# Shaping a nanobody against a MoaD/ThiS family protein

The target, a MoaD/ThiS family protein from Candidatus Thiodiazotropha endoloripes: MGYQRQASEHQNRSIKLFYFAWLANKTGKQSEEIELPQSVTTIAELLKLLSMRRPEIAPVFDEALLRPIVNKQFAELFTHLDHGDEVALVPNQPTPPATADI

The starting binder, a nanobody: QVQLVESGGGLVQAGGSLRLSCGASGTTDGIIIMGWYRQASGKQRELVASILGDGSTEYADSVKGRFTISRDNAKNTVYLQMNSLKPEDTAVYYCKAESLYGGEQYDYWGQGTQVTVSS

Structure prediction before any mutation:
């Protein structure tokens, strides 16, 4: 009698995320390693994930405010993310948007 | 390591112009952003202008239309052309480089150059 047990397979993709310019101050980090949920496959989805995880600063992750760079090349919001990617977020304006008080 | 050297500061009459230069040397391959910040006496350092590797630029509202950041494609050198200078532009101007090298982020600052605008 066979029992089919789905082995715990962690096909989790992990990226290293870098916060440039004023974004570093707003996030309190210059960088972090992020394990991506299976539902997060693009830059746009990553930004939404970050907004959901940090609701107090969510406006800083507005896709209209940021220039993504993946593996040292400028990227688009639809750019796919793979395990081991280095993702830099660079603001495209000199000052951060208004955020909730901390 | 990256070293940044600013030059071009000085004393100028209101309405005049100056051109600042910032040369980067060392391990410059990883530089993502170069920019100019300024700090007036008793105030916090503020962004003036920045330029990315693709040539895209950003400016503080107070300098738009008067200042232009540019970059020498053959060198890791950025320039700040400052036109129509006002006394309120008086500050120490600092060059900053933000780099990604060896999987780590680094910030580098120059020592600053004084700009004084007399009325």
């Amino acid at each position: 009698m066979g029992y089919q047990r789905q082995a715990s397979e962690h096909q989790n993709r992990s990226i290293k995320l870098f916060y440039f310019a004023w974004l570093a101050n707003k996030t309190g980090k210059q960088s972090e390693e992020i394990e991506l949920p299976q539902s997060v496959t693009t830059i746009a989805e990553l930004l939404k994930l970050l907004s959901m995880r940090r609701p107090e600063i969510a406006p800083v992750f507005d896709e209209a405010l940021l220039r993504p760079i993946v593996n040292k090349q400028f990227a688009e919001l639809f750019t796919h993310l793979d395990h081991g990617d280095e993702v830099a977020l660079v603001p495209n304006q000199p000052t951060p948007p208004a955020t909730a008080d901390i | 390591q990256v070293q940044l050297v600013e030059s071009g500061g000085g004393l100028v009459q209101a309405g005049g112009s100056l051109r600042l230069s910032c040369g980067a040397s060392g391990t410059t391959d990883g530089i993502i952003i170069m920019g100019w910040y300024r700090q007036a006496s008793g105030k916090q350092r503020e962004l003036v202008a920045s330029i990315l590797g693709d040539g895209s630029t950003e400016y503080a509202d107070s300098v738009k239309g008067r200042f232009t950041i540019s970059r020498d494609n053959a060198k890791n050198t950025v320039y700040l052309q400052m036109n129509s200078l006002k006394p309120e532009d008086t500050a120490v101007y600092y060059c900053k480089a933000e780099s990604l090298y060896g999987g780590e982020q680094y910030d580098y600052w120059g020592q600053g150059t004084q700009v004084t605008v007399s009325s």

The target site combines hydrophobic strand residues (F18, F20, V90) with positively charged K16 and R67, a loop bearing F74, and the stretch from P91 to P94. All structures and binding effects here are predicted by a model, not measured in experiments.

Each mutant is compared with its parent, the best design so far. Numbering is sequential along each chain and follows no antibody scheme.

## 1. D107R

Binder D107, in CDR3, only grazes target Q30. What does reversing its charge do?

The substitution is predicted to be neutral, so the parent stays. Arginine rests against target Q30 and binder L52 gains contact with target R67, but binder I33 loses target V90. These changes may offset one another.

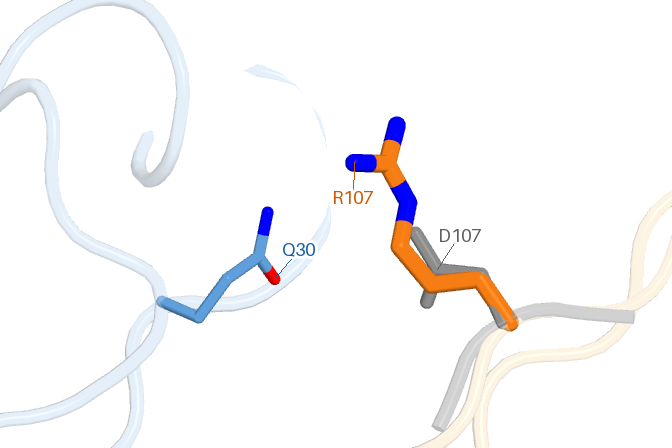
D107R beside target Q30, with the old side chain gray, the new one orange and the target residue blue. These views use one predicted model apiece and draw its polar contacts as dashes; only those that persist from model to model count as bonds in the text.

## 2. L52I, T57P and E98D

In CDR2, L52 lies against target F74 and V90, while T57 has no lasting contact. In CDR3, E98 touches target F20 and hydrogen-bonds to the A21 backbone. How do these substitutions fare together?

The mutant ranks far worse and is dropped. It cannot be placed reliably on the target. Proline might distort the strand, or aspartate might fall short of target A21, but neither effect is isolated.

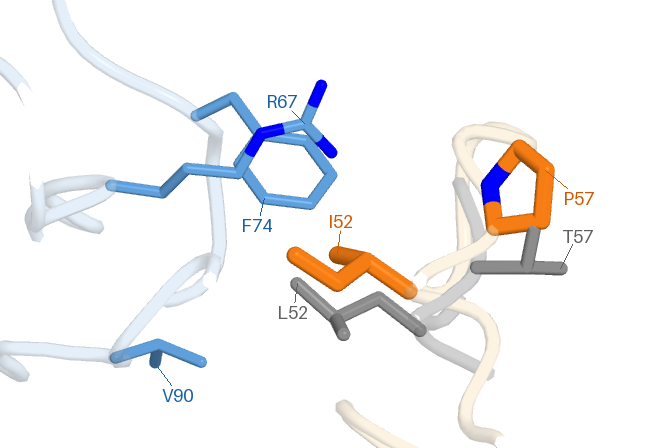
L52I and T57P with target R67, F74 and V90.

## 3. E58D

E58 in CDR2 sits against target N92 and Q93. Does a shorter acid matter?

Computed binding hardly moves, and the parent is kept. Aspartate retains target Q93 but loses N92, suggesting that glutamate's extra reach adds little.

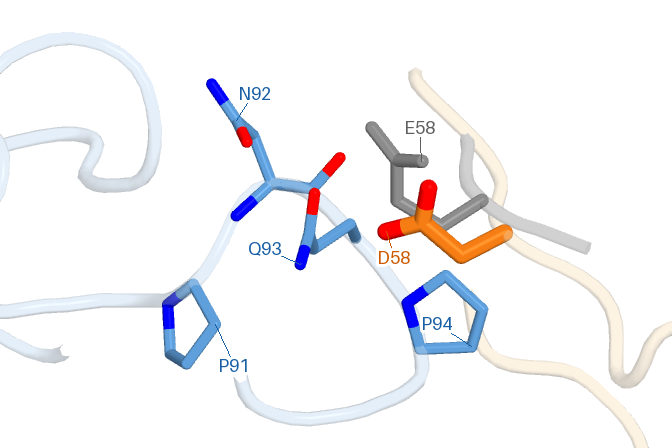
E58D beside target P91 to P94.

## 4. E98I, L100F and E104N

Within CDR3, E98 meets target F20 and A21, L100 touches target F18, and E104 forms a salt bridge with target K16. What if both acids go and the leucine becomes aromatic?

The modelled interface deteriorates sharply, so the parent stands. No dependable binding arrangement emerges. Losing the acids' polar contacts is a plausible cause, though the bulkier phenylalanine could contribute.

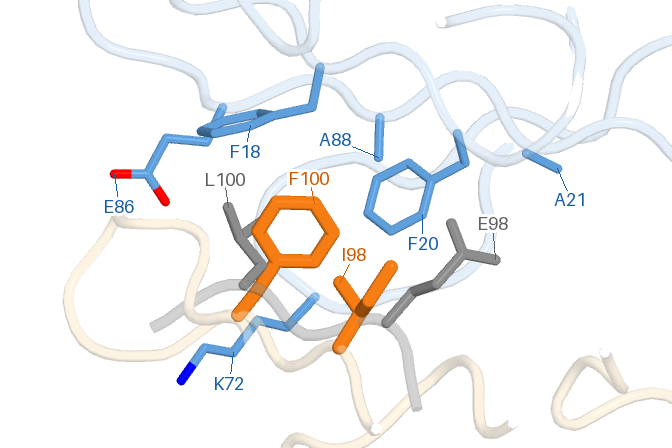
L100F and E98I with target residues including F18, F20 and A21.

## 5. D54Y

D54 in CDR2 makes a salt bridge with target R67 and touches target F74. How does tyrosine suit these neighbours?

This mutant is expected to be a much weaker binder and is discarded. Its position on the target becomes uncertain. Tyrosine cannot replace the charge pairing, and its ring may be too large here.

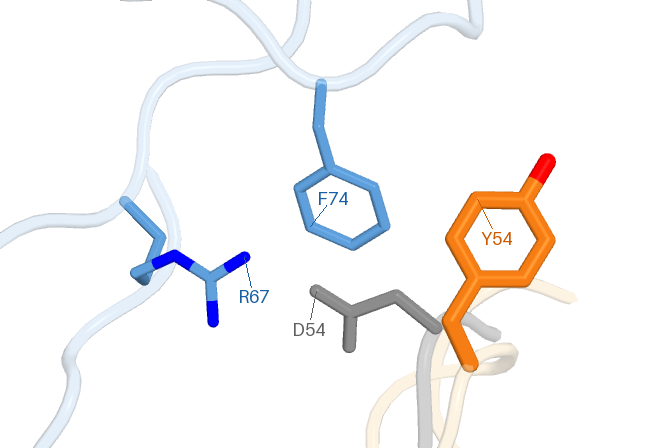
D54Y laid onto the parent's pose, with target R67 and F74.

## 6. D107S

Binder D107 makes only glancing contact with target Q30. What follows from a small, uncharged serine?

The mutant ranks about level with the parent, which stays. Serine has no persistent target contact, while binder L52 picks up target R67. As arginine also suggested, the acid seems dispensable in this parent.

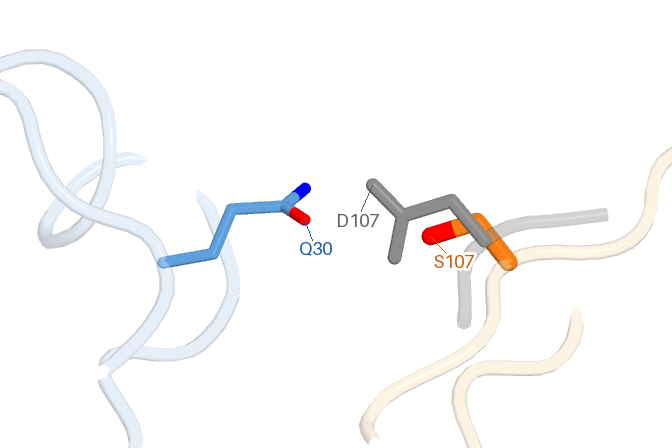
D107S near target Q30.

## 7. E58N

Binder E58 rests against target N92 and Q93. What happens with a shorter, neutral amide?

Computed binding goes up greatly, and this mutant becomes the parent. Asparagine keeps those contacts and adds hydrogen bonds to the backbone of target P91 and Q93. Similarly sized aspartate brought no gain, so the benefit probably comes from removing the charge, supplying a hydrogen-bond donor, or both.

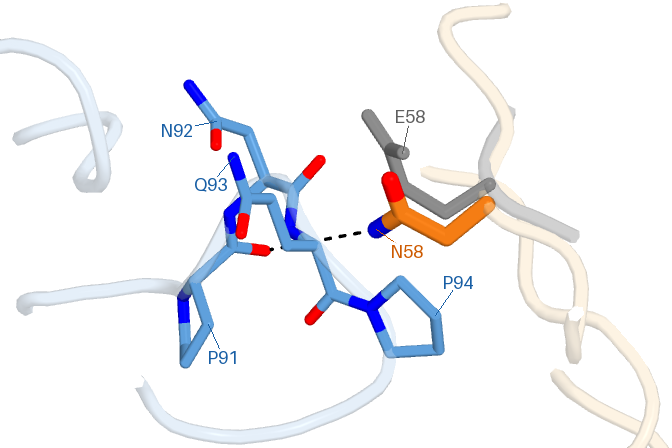
E58N with target P91, N92, Q93 and P94.

## 8. S99R

S99 in CDR3 just brushes target F20. What does a long, positive side chain do there?

It is predicted to be deleterious, and serine is retained. Arginine also only brushes target F20, so the contacts do not explain the decline.

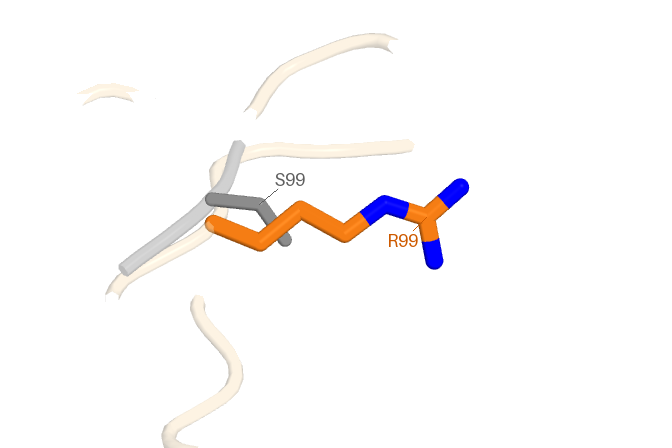
S99R, with no target residue close enough to be drawn.

## 9. G30A, D54Y and S99P

G30 in CDR1 has no lasting target contact, binder D54 engages target R67 and F74, and binder S99 skims target F20. What does changing all three do?

The mutant ranks far below the parent and is set aside. The model finds no convincing placement. D54Y alone had that effect earlier and may be sufficient here, leaving the other substitutions hard to judge.

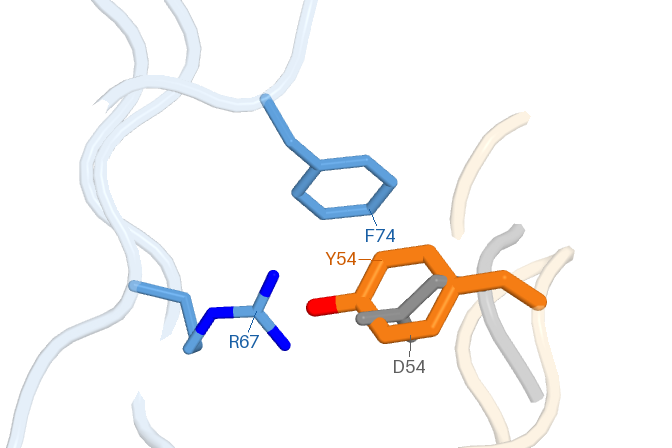
D54Y overlaid on the parent's pose, beside target R67 and F74.

## 10. S56N

S56 in CDR2 hydrogen-bonds to target R67. How does asparagine compare?

Computed binding goes down, so the parent is unchanged. Asparagine makes only faint contact with target R67, and the missing hydrogen bond is the likely cost.

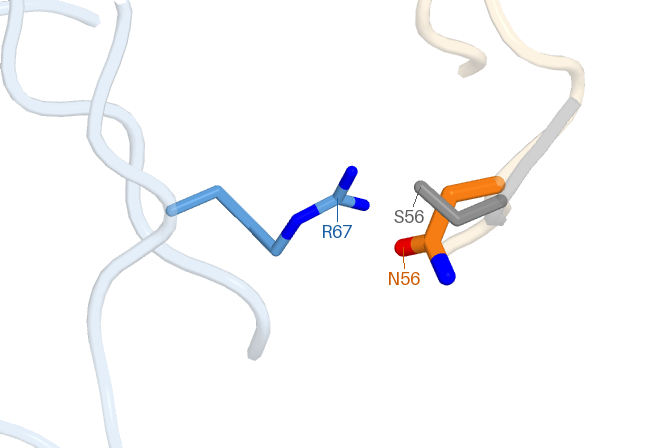
S56N next to target R67.

## 11. S56N, N58V and L100I

Binder S56 hydrogen-bonds to target R67, and binder N58 to the backbone of target P91 and Q93. Binder L100 touches target F18 and bonds through its own backbone to target K72. What is the combined effect?

The modelled interface improves, and all three substitutions are carried forward. Binder V58 gives up the hydrogen bonds but lies against target N92, Q93 and now P94. Binder I100 keeps leucine's contacts and adds target F20, while binder N56 scarcely reaches target R67.

Since S56N alone ranked worse, added nonpolar contact at binder position 58, 100 or both probably outweighs its cost.

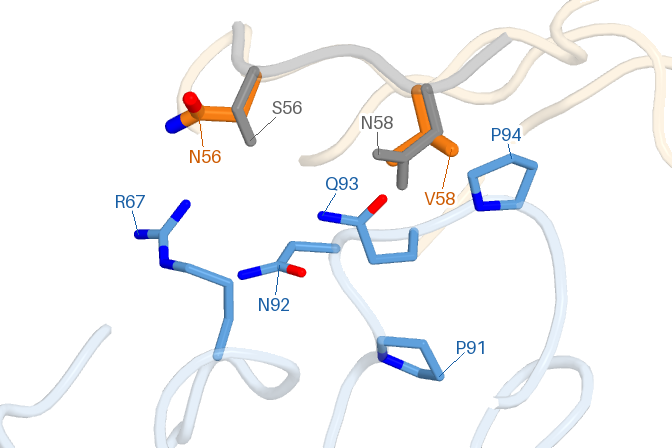
N58V and S56N with target R67 and P91 to P94.

## 12. V58M

Binder V58 lies along target N92, Q93 and P94. What does a longer hydrophobic side chain bring?

The mutant is expected to be a weaker binder, so valine stays. Methionine keeps these contacts and even adds target P91. Its flexibility or bulk may cost more than that contact returns.

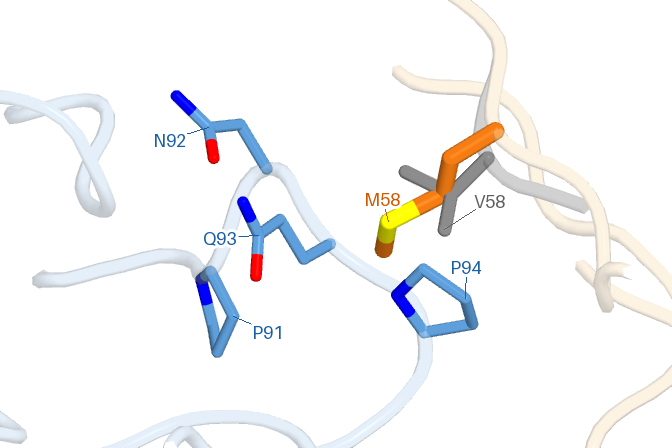
V58M alongside target P91 to P94.

## 13. L52I, V58I and E104P

Binder L52 touches target F74 and V90, binder V58 meets target N92 to P94, and binder E104 pairs with target K16. How do two isoleucines and a proline fare?

Together they are predicted to be strongly deleterious and are not kept. No reliable complex results. Proline cannot form the salt bridge and may bend CDR3, but either isoleucine could share the blame.

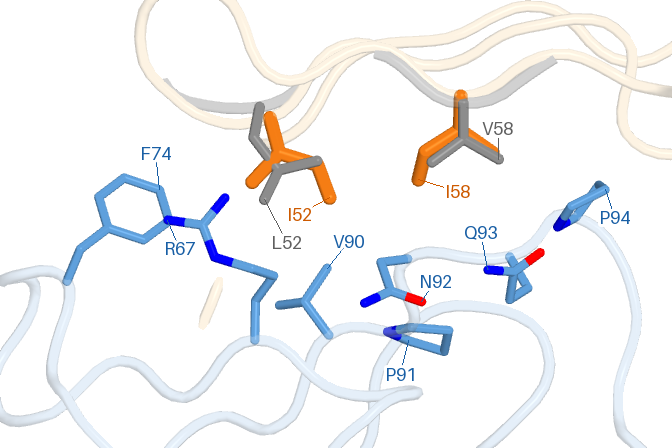
V58I and L52I laid onto the parent's pose, with target R67, F74 and V90 to P94.

## 14. I32L, D54G and G103S

I32 in CDR1 touches target F20, and binder D54 engages target R67 and F74. The backbone of G103 in CDR3 hydrogen-bonds to target K16. Where does this mutant rank?

It ranks far worse, leaving the parent in place. Binder L32 adds target K72 and binder S103 adds a hydrogen bond to target E86, each keeping its earlier contact. Binder G54, however, loses the salt bridge and nearly all contact with target F74. That loss is the likeliest cause, consistent with D54Y, though it is not isolated here.

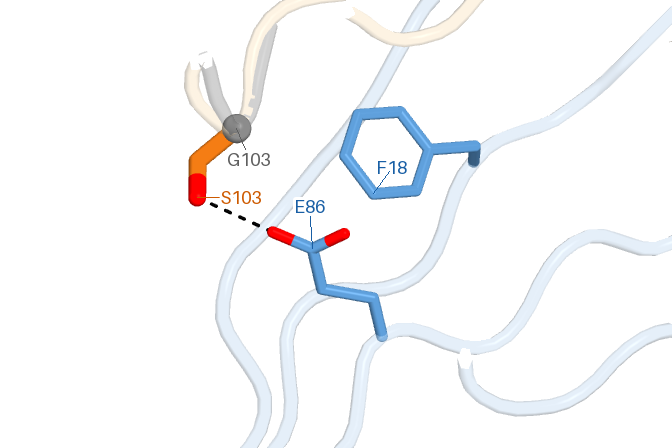
G103S with target F18 and E86.

## 15. G30Y, N56S and E98T

Binder G30 and N56 lightly touch target K72 and R67, respectively, while binder E98 meets target F20 and the A21 backbone. What happens when serine returns alongside two other substitutions?

Computed binding goes down steeply, and the mutant is dropped. Its docking is uncertain. Serine was preferable at binder position 56 earlier, so suspicion falls on the bulky tyrosine or the lost glutamate.

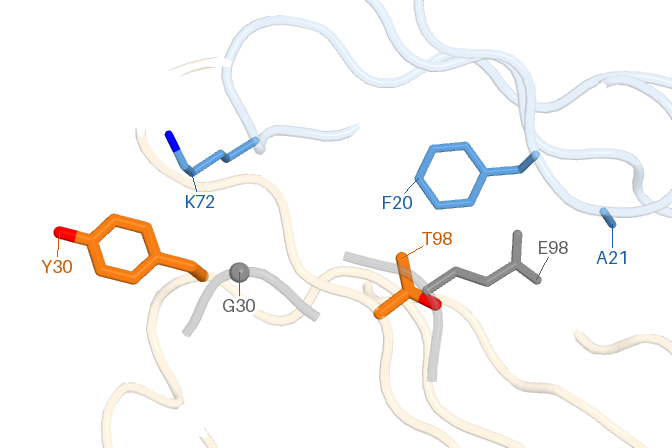
E98T and G30Y with target F20, A21 and K72.

## 16. L52Q

Binder L52 rests on hydrophobic target F74 and V90. What does polar glutamine change?

The predicted effect is neutral, and leucine stays. Glutamine preserves those contacts and both touches and hydrogen-bonds to target R67, which binder N56 also meets more fully. The new bond may just repay the cost of partly burying an amide.

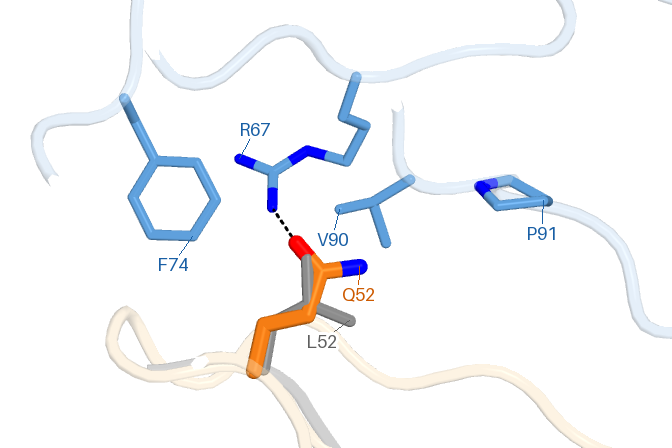
L52Q among target R67, F74, V90 and P91.

## 17. G30S, E98R and D107L

Binder G30 grazes target K72, and binder E98 contacts target F20 and A21. In this parent, binder D107 hydrogen-bonds to target Q30. What comes of replacing them?

The modelled interface deteriorates badly, and the parent is retained. There is no trustworthy bound structure to inspect. Every mutant lacking binder E98 has fared similarly, which implicates that residue, although it never changes alone.

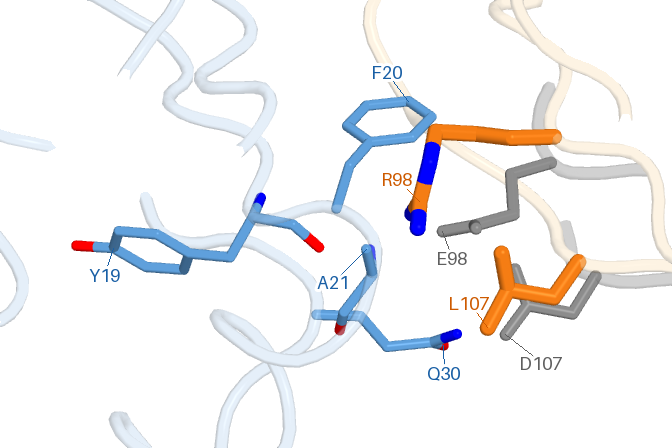
E98R and D107L overlaid on the parent's pose, with target Y19, F20, A21 and Q30.

## 18. Q105R

Q105 in CDR3 lies against target F18, F20 and Q30 and hydrogen-bonds to the target's Y19 backbone. How does arginine do in its place?

The mutant is expected to be a stronger binder and becomes the parent. Arginine keeps the same partners, while binder N56 settles against target R67. The longer side chain may cover the aromatic rings better, but the contacts offer no clear explanation.

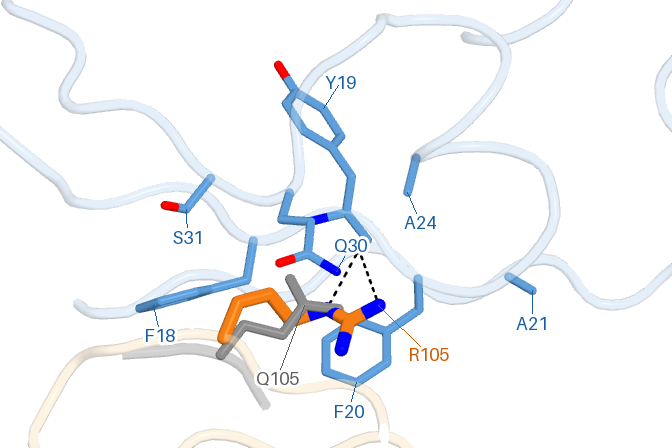
Q105R with target residues including F18, Y19, F20 and Q30.

## The best design and what the target favors

The best design overall: QVQLVESGGGLVQAGGSLRLSCGASGTTDGIIIMGWYRQASGKQRELVASILGDGNTVYADSVKGRFTISRDNAKNTVYLQMNSLKPEDTAVYYCKAESIYGGERYDYWGQGTQVTVSS

It carries S56N, E58V, L100I and Q105R, ranks far better than the start, and has a confidently predicted interface.

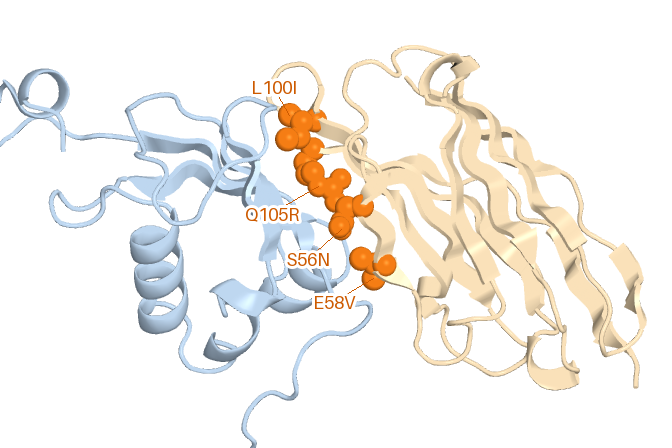
The whole final complex, with the target pale blue, the binder pale orange and side chains that differ from the start as orange spheres.

The predictions favor hydrophobic cover for target F18, F20, F74 and V90, supplied by binder I32, I33, L52 and I100, although glutamine is tolerated at 52. At binder position 105, beside target F18 and F20, arginine is preferred to glutamine.

They also favor keeping the binder's acidic anchors. The evidence is clearest for D54, opposite target R67. Support for E98, at the target's A21 backbone, and E104, opposite target K16, comes only from combined substitutions.

Binder position 58, facing target P91 to P94, does best with a compact, uncharged side chain. Asparagine gives a large predicted gain alone, and valine belongs to the best combination. Binder position 107 is tolerant in the starting design, and serine ranks above asparagine at 56 when compared directly, even though the best design carries N56.

On the binder, the predictions argue against replacing the acidic anchors, placing an acid or methionine at 58, or putting arginine at 99. Every mutant with a new proline also ranks far worse, though always alongside other substitutions.